# Mutating a minibinder against a cupin family protein

The target is a quercetin dioxygenase-like cupin family protein from Actinoplanes.

Target sequence: MEIVRPEPETLRQISHHGSVGLTAQALLRTGSVAMTVLRVAPGGEIGDHPALRDQTLLITEGAGQVRSGDGPWHDVIAGDAVRWAAGESHTTRSAPGLTAVAVEVA

Starting binder sequence: SKKEEVYQIMAALTFLFVTGVLTARMVMFLLEWIMDKFGISKKDQKEFKKEQRKRLKELEKKR

Predicted complex (target, then binder):
């Protein structure tokens, strides 16, 4: 058993794909599943990138916007889930900041 | 086995519930999606959901 606490000292800043204000902590990685807690600071962004596996992004706190490829932005709030298929390019941004859990399944 | 992974996933979701990251509704939503992706039978899914709800209910009683 491994206990993971998403405190500021355990979160790592991520700048991949032009991301801004993004920190993340891996919670679980099995052969079939990855779970990651993500925090987007106010005005931050998870830059556009392809999903490597089928993914659900569950917004747990805050609000923001999501986009598939070059499509229109869609508003999301806490309680919403976003699903992207493997290979689908996507972007997430948040003016007020948000917390989310990303679940990827192979 | 996929069933063993489901138990690991249930433990991780319980941890996220205890730490305040997920509500019980969110836990059940994610568990159901993962079991569907794993191809877990409807019978087994029903039993896993019952067990997870019981765990969450017991934890809520401690508050």
């Amino acid at each position: 058993m491994e206990i993971v606490r998403p405190e500021p000292e355990t979160l790592r800043q991520i700048s991949h794909h032009g991301s801004v204000g993004l920190t993340a902590q891996a919670l679980l990685r099995t052969g079939s599943v990855a779970m990651t807690v993500l925090r987007v600071a106010p005005g931050g962004e998870i830059g556009d990138h392809p999903a490597l596996r089928d993914q659900t992004l569950l917004i747990t706190e805050g609000a923001g916007q999501v986009r598939s490829g070059d499509g229109p932005w869609h508003d999301v709030i806490a309680g919403d889930a976003v699903r992207w298929a493997a290979g689908e390019s996507h972007t997430t941004r948040s003016a007020p900041g948000l917390t989310a859990v990303a679940v990827e399944v192979a | 086995s996929k069933k063993e992974e489901v138990y690991q996933i249930m433990a991780a979701l319980t941890f996220l519930f205890v730490t305040g990251v997920l509500t019980a509704r969110m836990v059940m939503f994610l568990l159901e999606w993962i079991m569907d992706k794993f191809g877990i039978s409807k019978k087994d899914q029903k039993e896993f959901k019952k067990e997870q709800r019981k765990r969450l209910k017991e934890l809520e009683k401690k508050r």

Every structure and outcome here reflects a computed picture of the interface, and none was measured.

1. The first variant was Phe15Tyr/Trp33Phe. Binder Phe15, in helix 1, lay against target Ile3, Val4 and Arg5, while Trp33, in helix 2, covered target Asp54, Gln55, Thr56, Arg83, Val103 and Val105. Predicted binding was essentially unchanged, so the starting design remained the incumbent. Tyr15 met target Leu27 instead, Phe33 lost target Asp54 and Gln55, and binder Lys2 gained a hydrogen bond to target Ser32. Gains and losses may have offset each other.

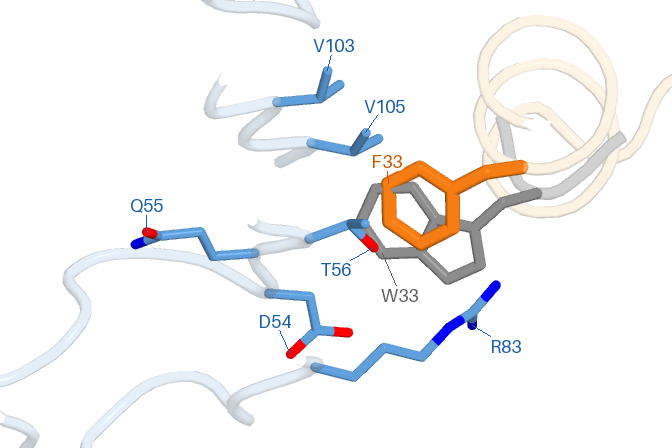
Trp33Phe, with the old side chain in gray, the new one in orange, and target residues including Thr56, Arg83 and Val103 in blue. Here and below, any dashes link polar atoms that lie close in one sampled model; the discussion ignores those that don't recur across predictions.

2. Leu22Met/Met26Trp changed two residues near target Leu58 and Thr60. Leu22, in the binder's loop, grazed both along with target Val101, and Met26, in helix 2, rested on both. The pair was predicted to be highly damaging. The binder could not be placed reliably, perhaps because a rigid indole crowds strands that accommodate flexible methionine, although neither mutation was tested alone.

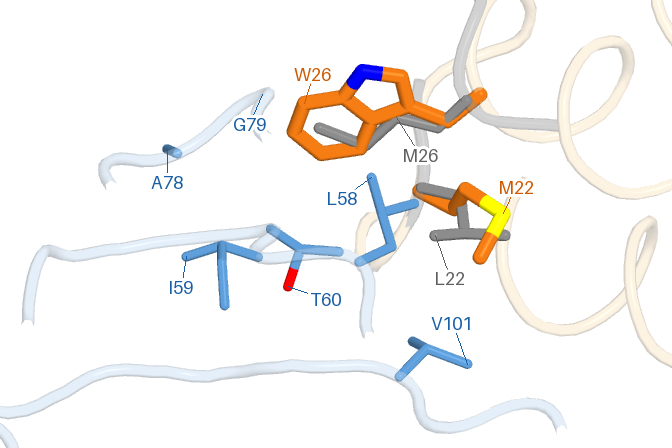
Leu22Met/Met26Trp near target Leu58, Thr60 and Val101.

3. Glu5Arg replaced a helix 1 glutamate that hydrogen bonded to target loop residues Thr30 and Ser32, including the Ser32 backbone. It was expected to reduce affinity sharply. No dependable binding mode emerged. A carboxylate accepts hydrogen bonds from hydroxyls and backbone amides, so arginine, a donor, probably could not take over that role.

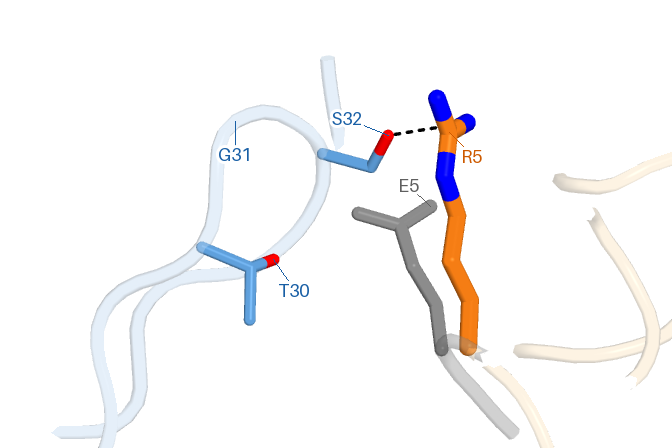
Glu5Arg beside target Thr30, Gly31 and Ser32.

4. Ala12Met lengthened a helix 1 side chain that sat against target Leu28. Predicted binding was greatly reduced, and the binder's position became uncertain. Alanine lets a helix approach a sheet closely, and there was probably too little room for methionine.

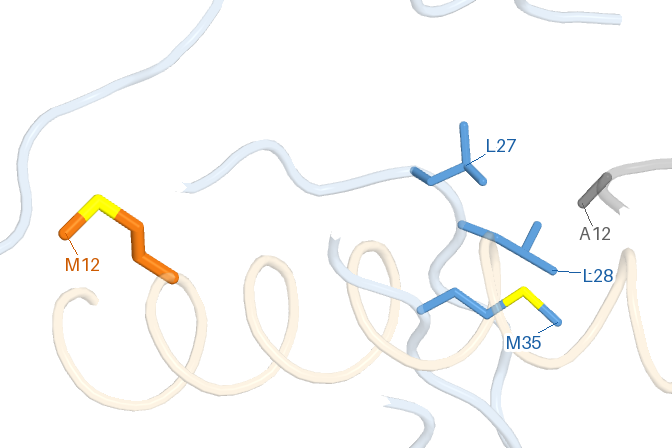
Ala12Met, overlaid on the incumbent's pose, with target Leu27, Leu28 and Met35.

5. Glu5Lys put an amine in place of the carboxylate bonded to target Thr30 and Ser32. The mutation was predicted to be strongly deleterious, and it left no trustworthy interface to inspect. Like arginine, lysine reverses the charge and cannot accept hydrogen bonds, which suggests a shared cause.

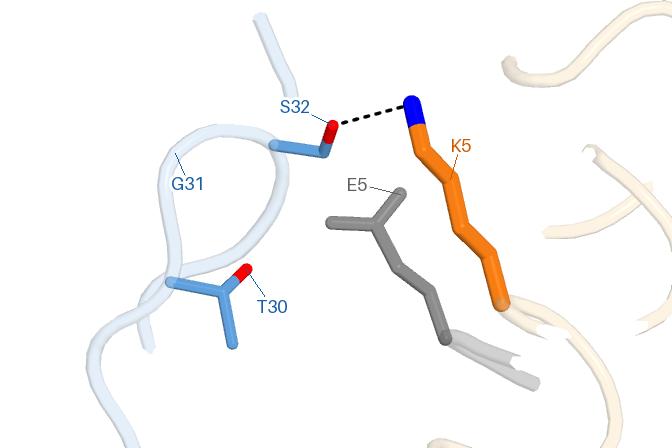
Glu5Lys beside target Thr30, Gly31 and Ser32.

6. Lys37Arg altered a helix 2 residue that formed a salt bridge with target Asp54 and leaned on target Val105. A large loss of affinity was expected, and the complex was poorly defined. Arginine keeps the positive charge, so its broad guanidinium group may have fitted badly, but no contacts were available to confirm this.

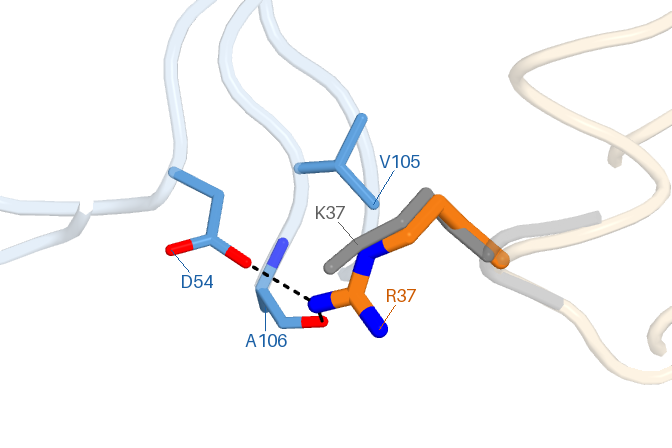
Lys37Arg with target Asp54, Val105 and Ala106.

7. Lys2Ser/Gln8Leu changed two polar residues in helix 1. Lys2 brushed target Ser32, and Gln8 made slight contact with target Leu28 and Thr30. Together the mutations were predicted to be very damaging. No convincing complex was found, a result that such light original contacts do not explain.

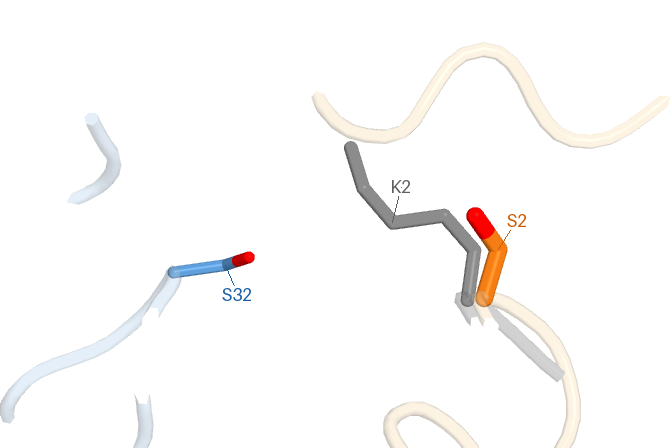
Lys2Ser, overlaid on the incumbent's pose, with target Ser32.

8. Ile9Tyr/Phe38Lys involved both helices. Ile9 touched target Met35, while Phe38 lay across target Ser32, Val33 and Val105. Predicted binding fell steeply, and the binder had no settled position. Tyrosine may have been too bulky, lysine may have brought charge against the two valines, or both may have contributed.

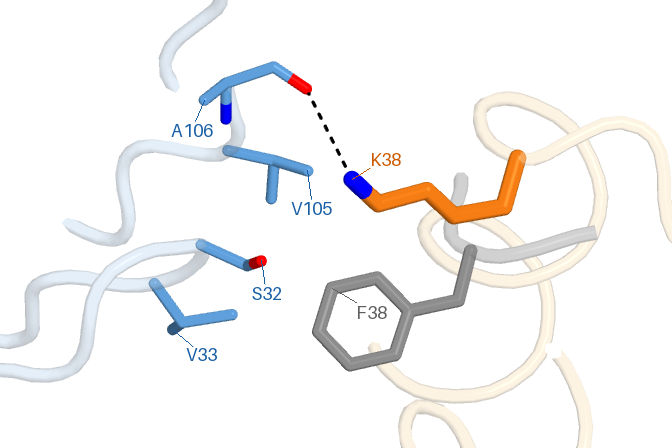
Phe38Lys with target Ser32, Val33 and Val105.

9. Val21Leu/Trp33Asn enlarged a loop residue that skimmed target Thr60 and Val101, and removed the indole spanning target Asp54 to Thr56, Arg83, Val103 and Val105. The combination was predicted to be neutral and was not carried forward. Leu21 settled against target Val37, Thr60 and Val101, and Asn33 hydrogen bonded to target Thr56 and Arg83. Target Thr30 gained contact with binder Gln8 but lost its hydrogen bond to binder Glu5. The new interactions plausibly made up for the missing ring.

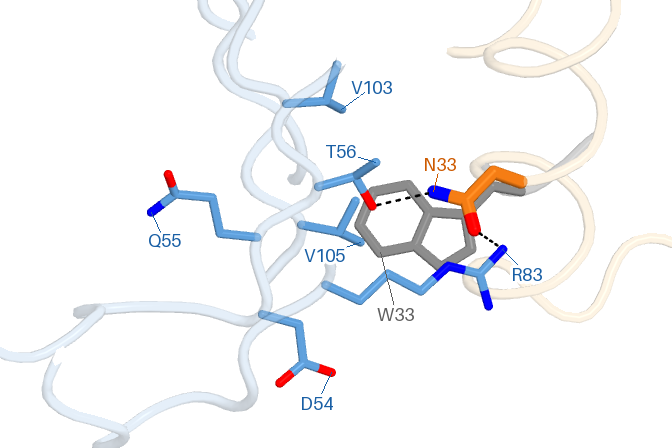
Trp33Asn among target residues including Thr56, Arg83 and Val105.

10. Glu5Gln exchanged the acid bonded to target Thr30 and Ser32 for an amide of similar size. This was expected to reduce affinity severely, and no reliable arrangement of the chains resulted. Glutamine can still accept hydrogen bonds, so the three substitutions at this position together point to a need for the charged carboxylate itself.

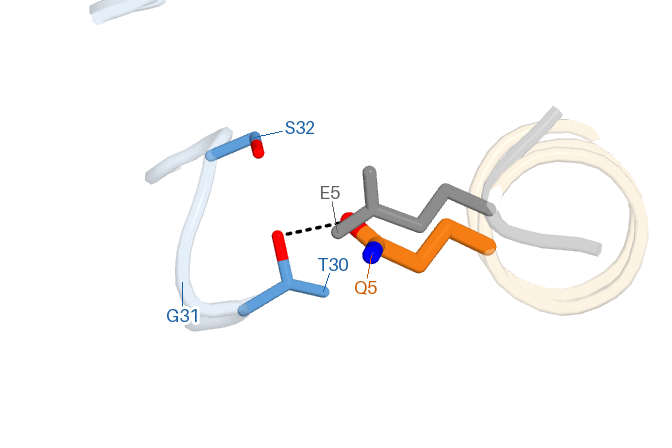
Glu5Gln beside target Thr30, Gly31 and Ser32.

11. Ile9Arg placed a long, charged side chain where isoleucine had met target Met35. The prediction was strongly deleterious, with the binding mode unresolved. Target Leu28, Val33 and Met35 make this a nonpolar neighborhood, likely unsuited to both the size and the charge of arginine.

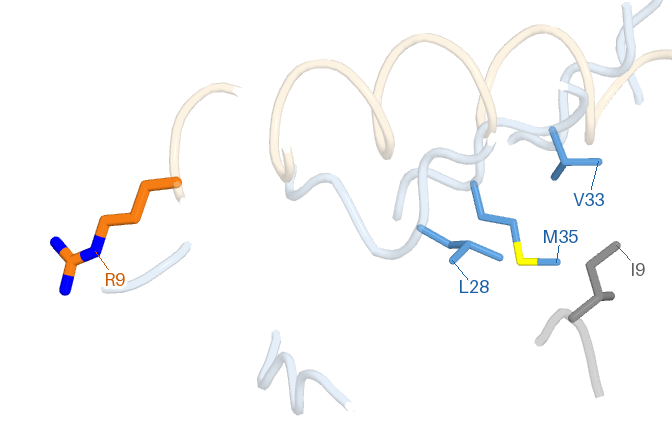
Ile9Arg, overlaid on the incumbent's pose, with target Leu28, Val33 and Met35.

12. Gln8Tyr/Lys37Trp introduced two aromatic residues. Gln8 had lightly touched target Leu28 and Thr30, and Lys37 had paired with target Asp54 beside Val105. Predicted binding was much reduced, and new contacts could not be assigned. Tryptophan cannot form the salt bridge, a plausible cause, though the tyrosine may share responsibility.

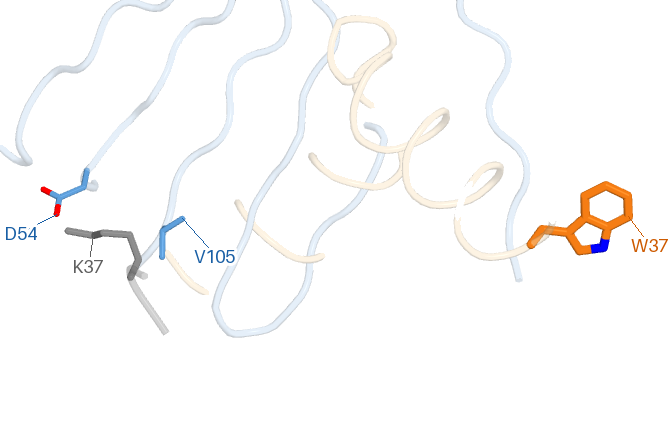
Lys37Trp, overlaid on the incumbent's pose, with target Asp54 and Val105.

13. Val21Trp/Phe38Ile added a ring to the loop at the edge of target Thr60 and Val101, and removed the one covering target Ser32, Val33 and Val105. The variant was predicted to be highly deleterious, with no clear docking geometry. Tryptophan may have overfilled a space that accepted leucine, or branched isoleucine may have lacked phenylalanine's reach.

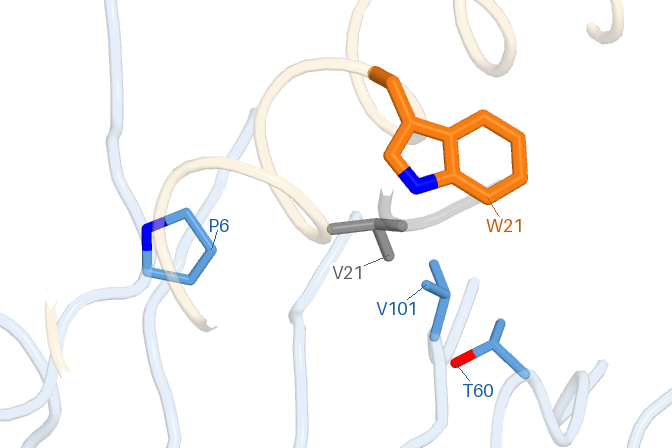
Val21Trp, overlaid on the incumbent's pose, with target Pro6, Thr60 and Val101.

14. Leu16Pro/Leu30Ser replaced a leucine in each helix. Leu16 contacted target Leu27, and Leu30 contacted target Leu58 and Val103. Affinity was expected to drop markedly, and the modelled placement was unreliable. Proline tends to break helices and serine offers little nonpolar surface, so either could have undermined the interface.

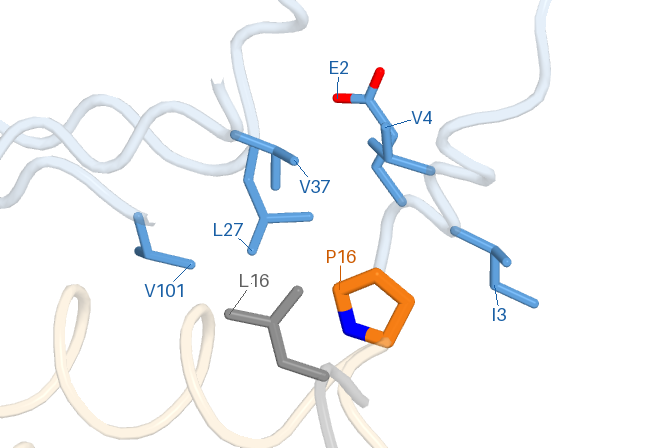
Leu16Pro, overlaid on the incumbent's pose, with target Leu27, Val37 and Val101.

15. Ile9Ala/Leu22Ala shortened the helix 1 residue against target Met35 and the loop residue just within reach of target Leu58, Thr60 and Val101. Predicted binding was greatly improved, and this variant became the incumbent. Ala9 only grazed target Leu28 and Met35, and Ala22 made no lasting contact. However, binder Glu5, Gln8 and Ala12 gained packing against target Ser32, Thr30 and Met35, respectively. Less bulk probably let helix 1 sit closer, although the two mutations' contributions cannot be separated.

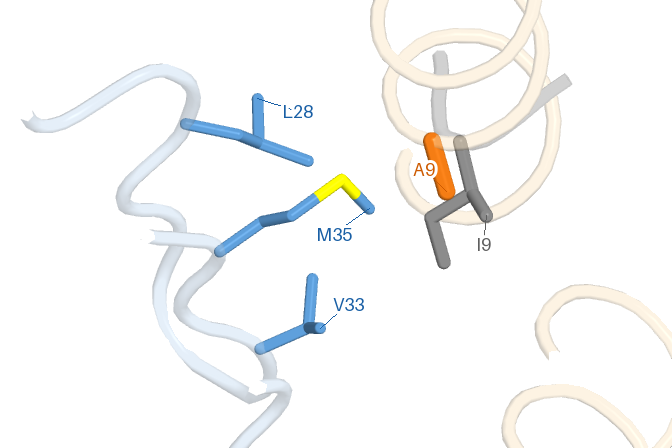
Ile9Ala with target Leu28, Val33 and Met35.

16. Phe15Tyr added a hydroxyl to a ring that, in the new incumbent, touched target Ile3, Val4, Arg5, Pro6 and Leu27. The mutation was predicted to be beneficial and joined the two alanines in the incumbent. Tyr15 retained only target Leu27, so the contacts do not readily explain the gain. Its neutral showing in the first variant may reflect the accompanying Trp33Phe or the different background.

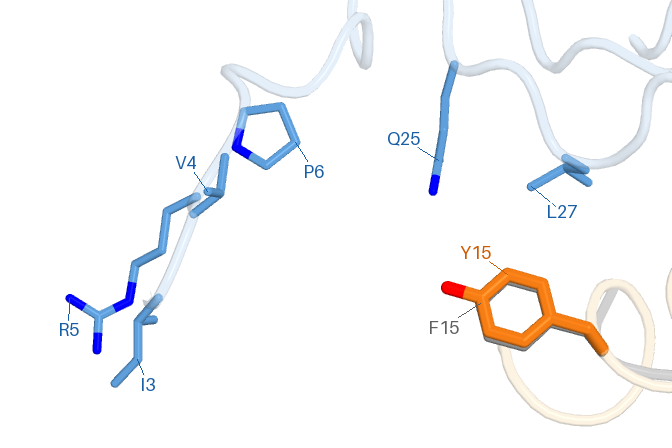
Phe15Tyr with target Ile3 to Pro6, Gln25 and Leu27.

17. Met26His put an imidazole where methionine rested on target Leu58 and Thr60. It was predicted to be tolerated without clear benefit, so the incumbent kept Met26. His26 held both contacts, and binder Val21 gained one with target Val37. A medium-sized side chain seems sufficient here, and the target threonine may help accommodate a polar one.

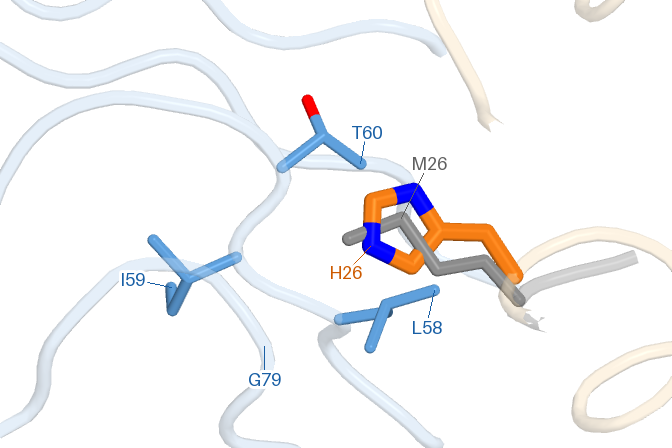
Met26His with target Leu58, Ile59, Thr60 and Gly79.

18. Leu16Phe enlarged a helix 1 residue lying against target Leu27 and Val101. Predicted binding was sharply reduced. Phe16 kept both partners and also reached target Met35 and Val37, but binder Ala12 traded target Met35 for Leu27, binder Leu30 lost target Val101, and binder Ile34 lost target Val33. The ring may have acted as a wedge, gaining local contacts while unseating both helices.

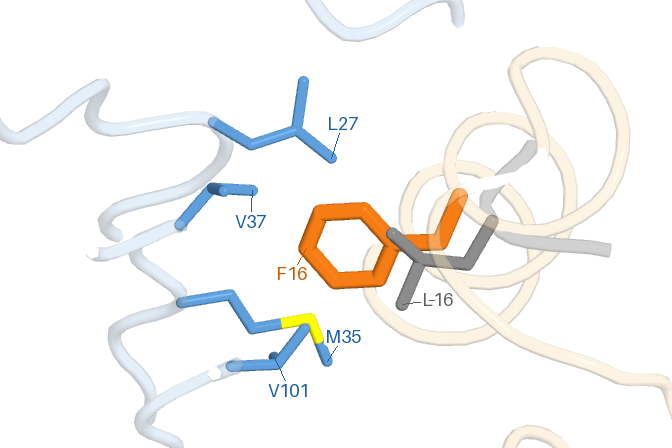
Leu16Phe with target Leu27, Met35, Val37 and Val101.

19. Ala9Asp/Arg25Lys changed the alanine that brushed target Leu28 and Met35, plus a helix 2 arginine with no persistent target partner. The pair was predicted to be severely damaging, and no credible complex emerged. Burying an aspartate beside nonpolar residues seems the likelier cause, though it was not tested separately.

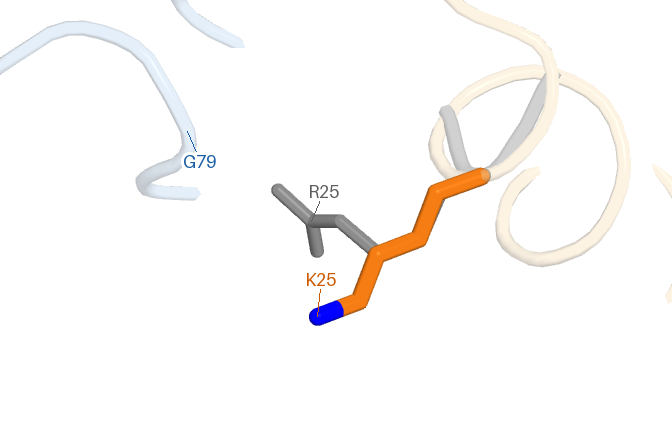
Arg25Lys, overlaid on the incumbent's pose, with target Gly79.

The best design overall was variant 16, carrying Ile9Ala/Phe15Tyr/Leu22Ala. Its interface was modelled with confidence, and its predicted binding was greatly improved over the start.

Final binder sequence: SKKEEVYQAMAALTYLFVTGVATARMVMFLLEWIMDKFGISKKDQKEFKKEQRKRLKELEKKR

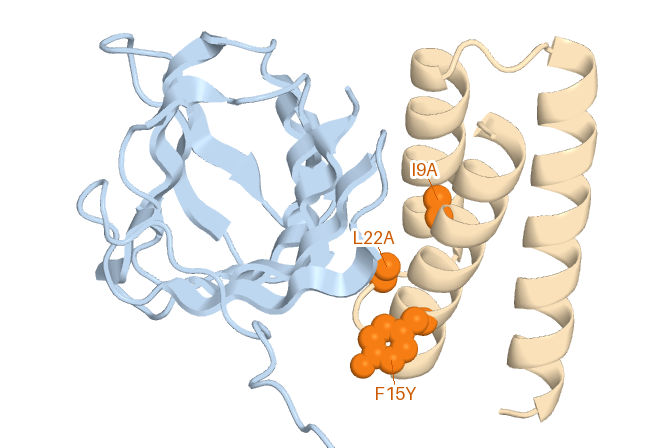
The final complex, with the target in pale blue, the binder in pale orange, and side chains that differ from the start as orange spheres.

Against this target, the predictions favor two helices fitted closely to largely nonpolar strands. Binder Ala12, Leu13, Tyr15 and Leu16 cover target Leu27, Leu28, Met35 and Val101. Binder Phe29, Leu30, Ile34 and Phe38 extend that surface over target Val33, Leu58, Ala81, Val103 and Val105. The preferred polar anchors are glutamate at binder position 5, for target Thr30 and Ser32, and lysine at 37, for target Asp54. Even conservative replacements of these two were predicted to be damaging.

The predictions also favor alanine at binder position 12, alanines together at 9 and 22, tyrosine at 15 and leucine at 16. Position 26 accepted histidine, and 33 accepted phenylalanine or asparagine alongside other mutations. The changes to avoid are extra bulk at 12 or 16, large or charged residues at 9, and probably loss of the ring at 38.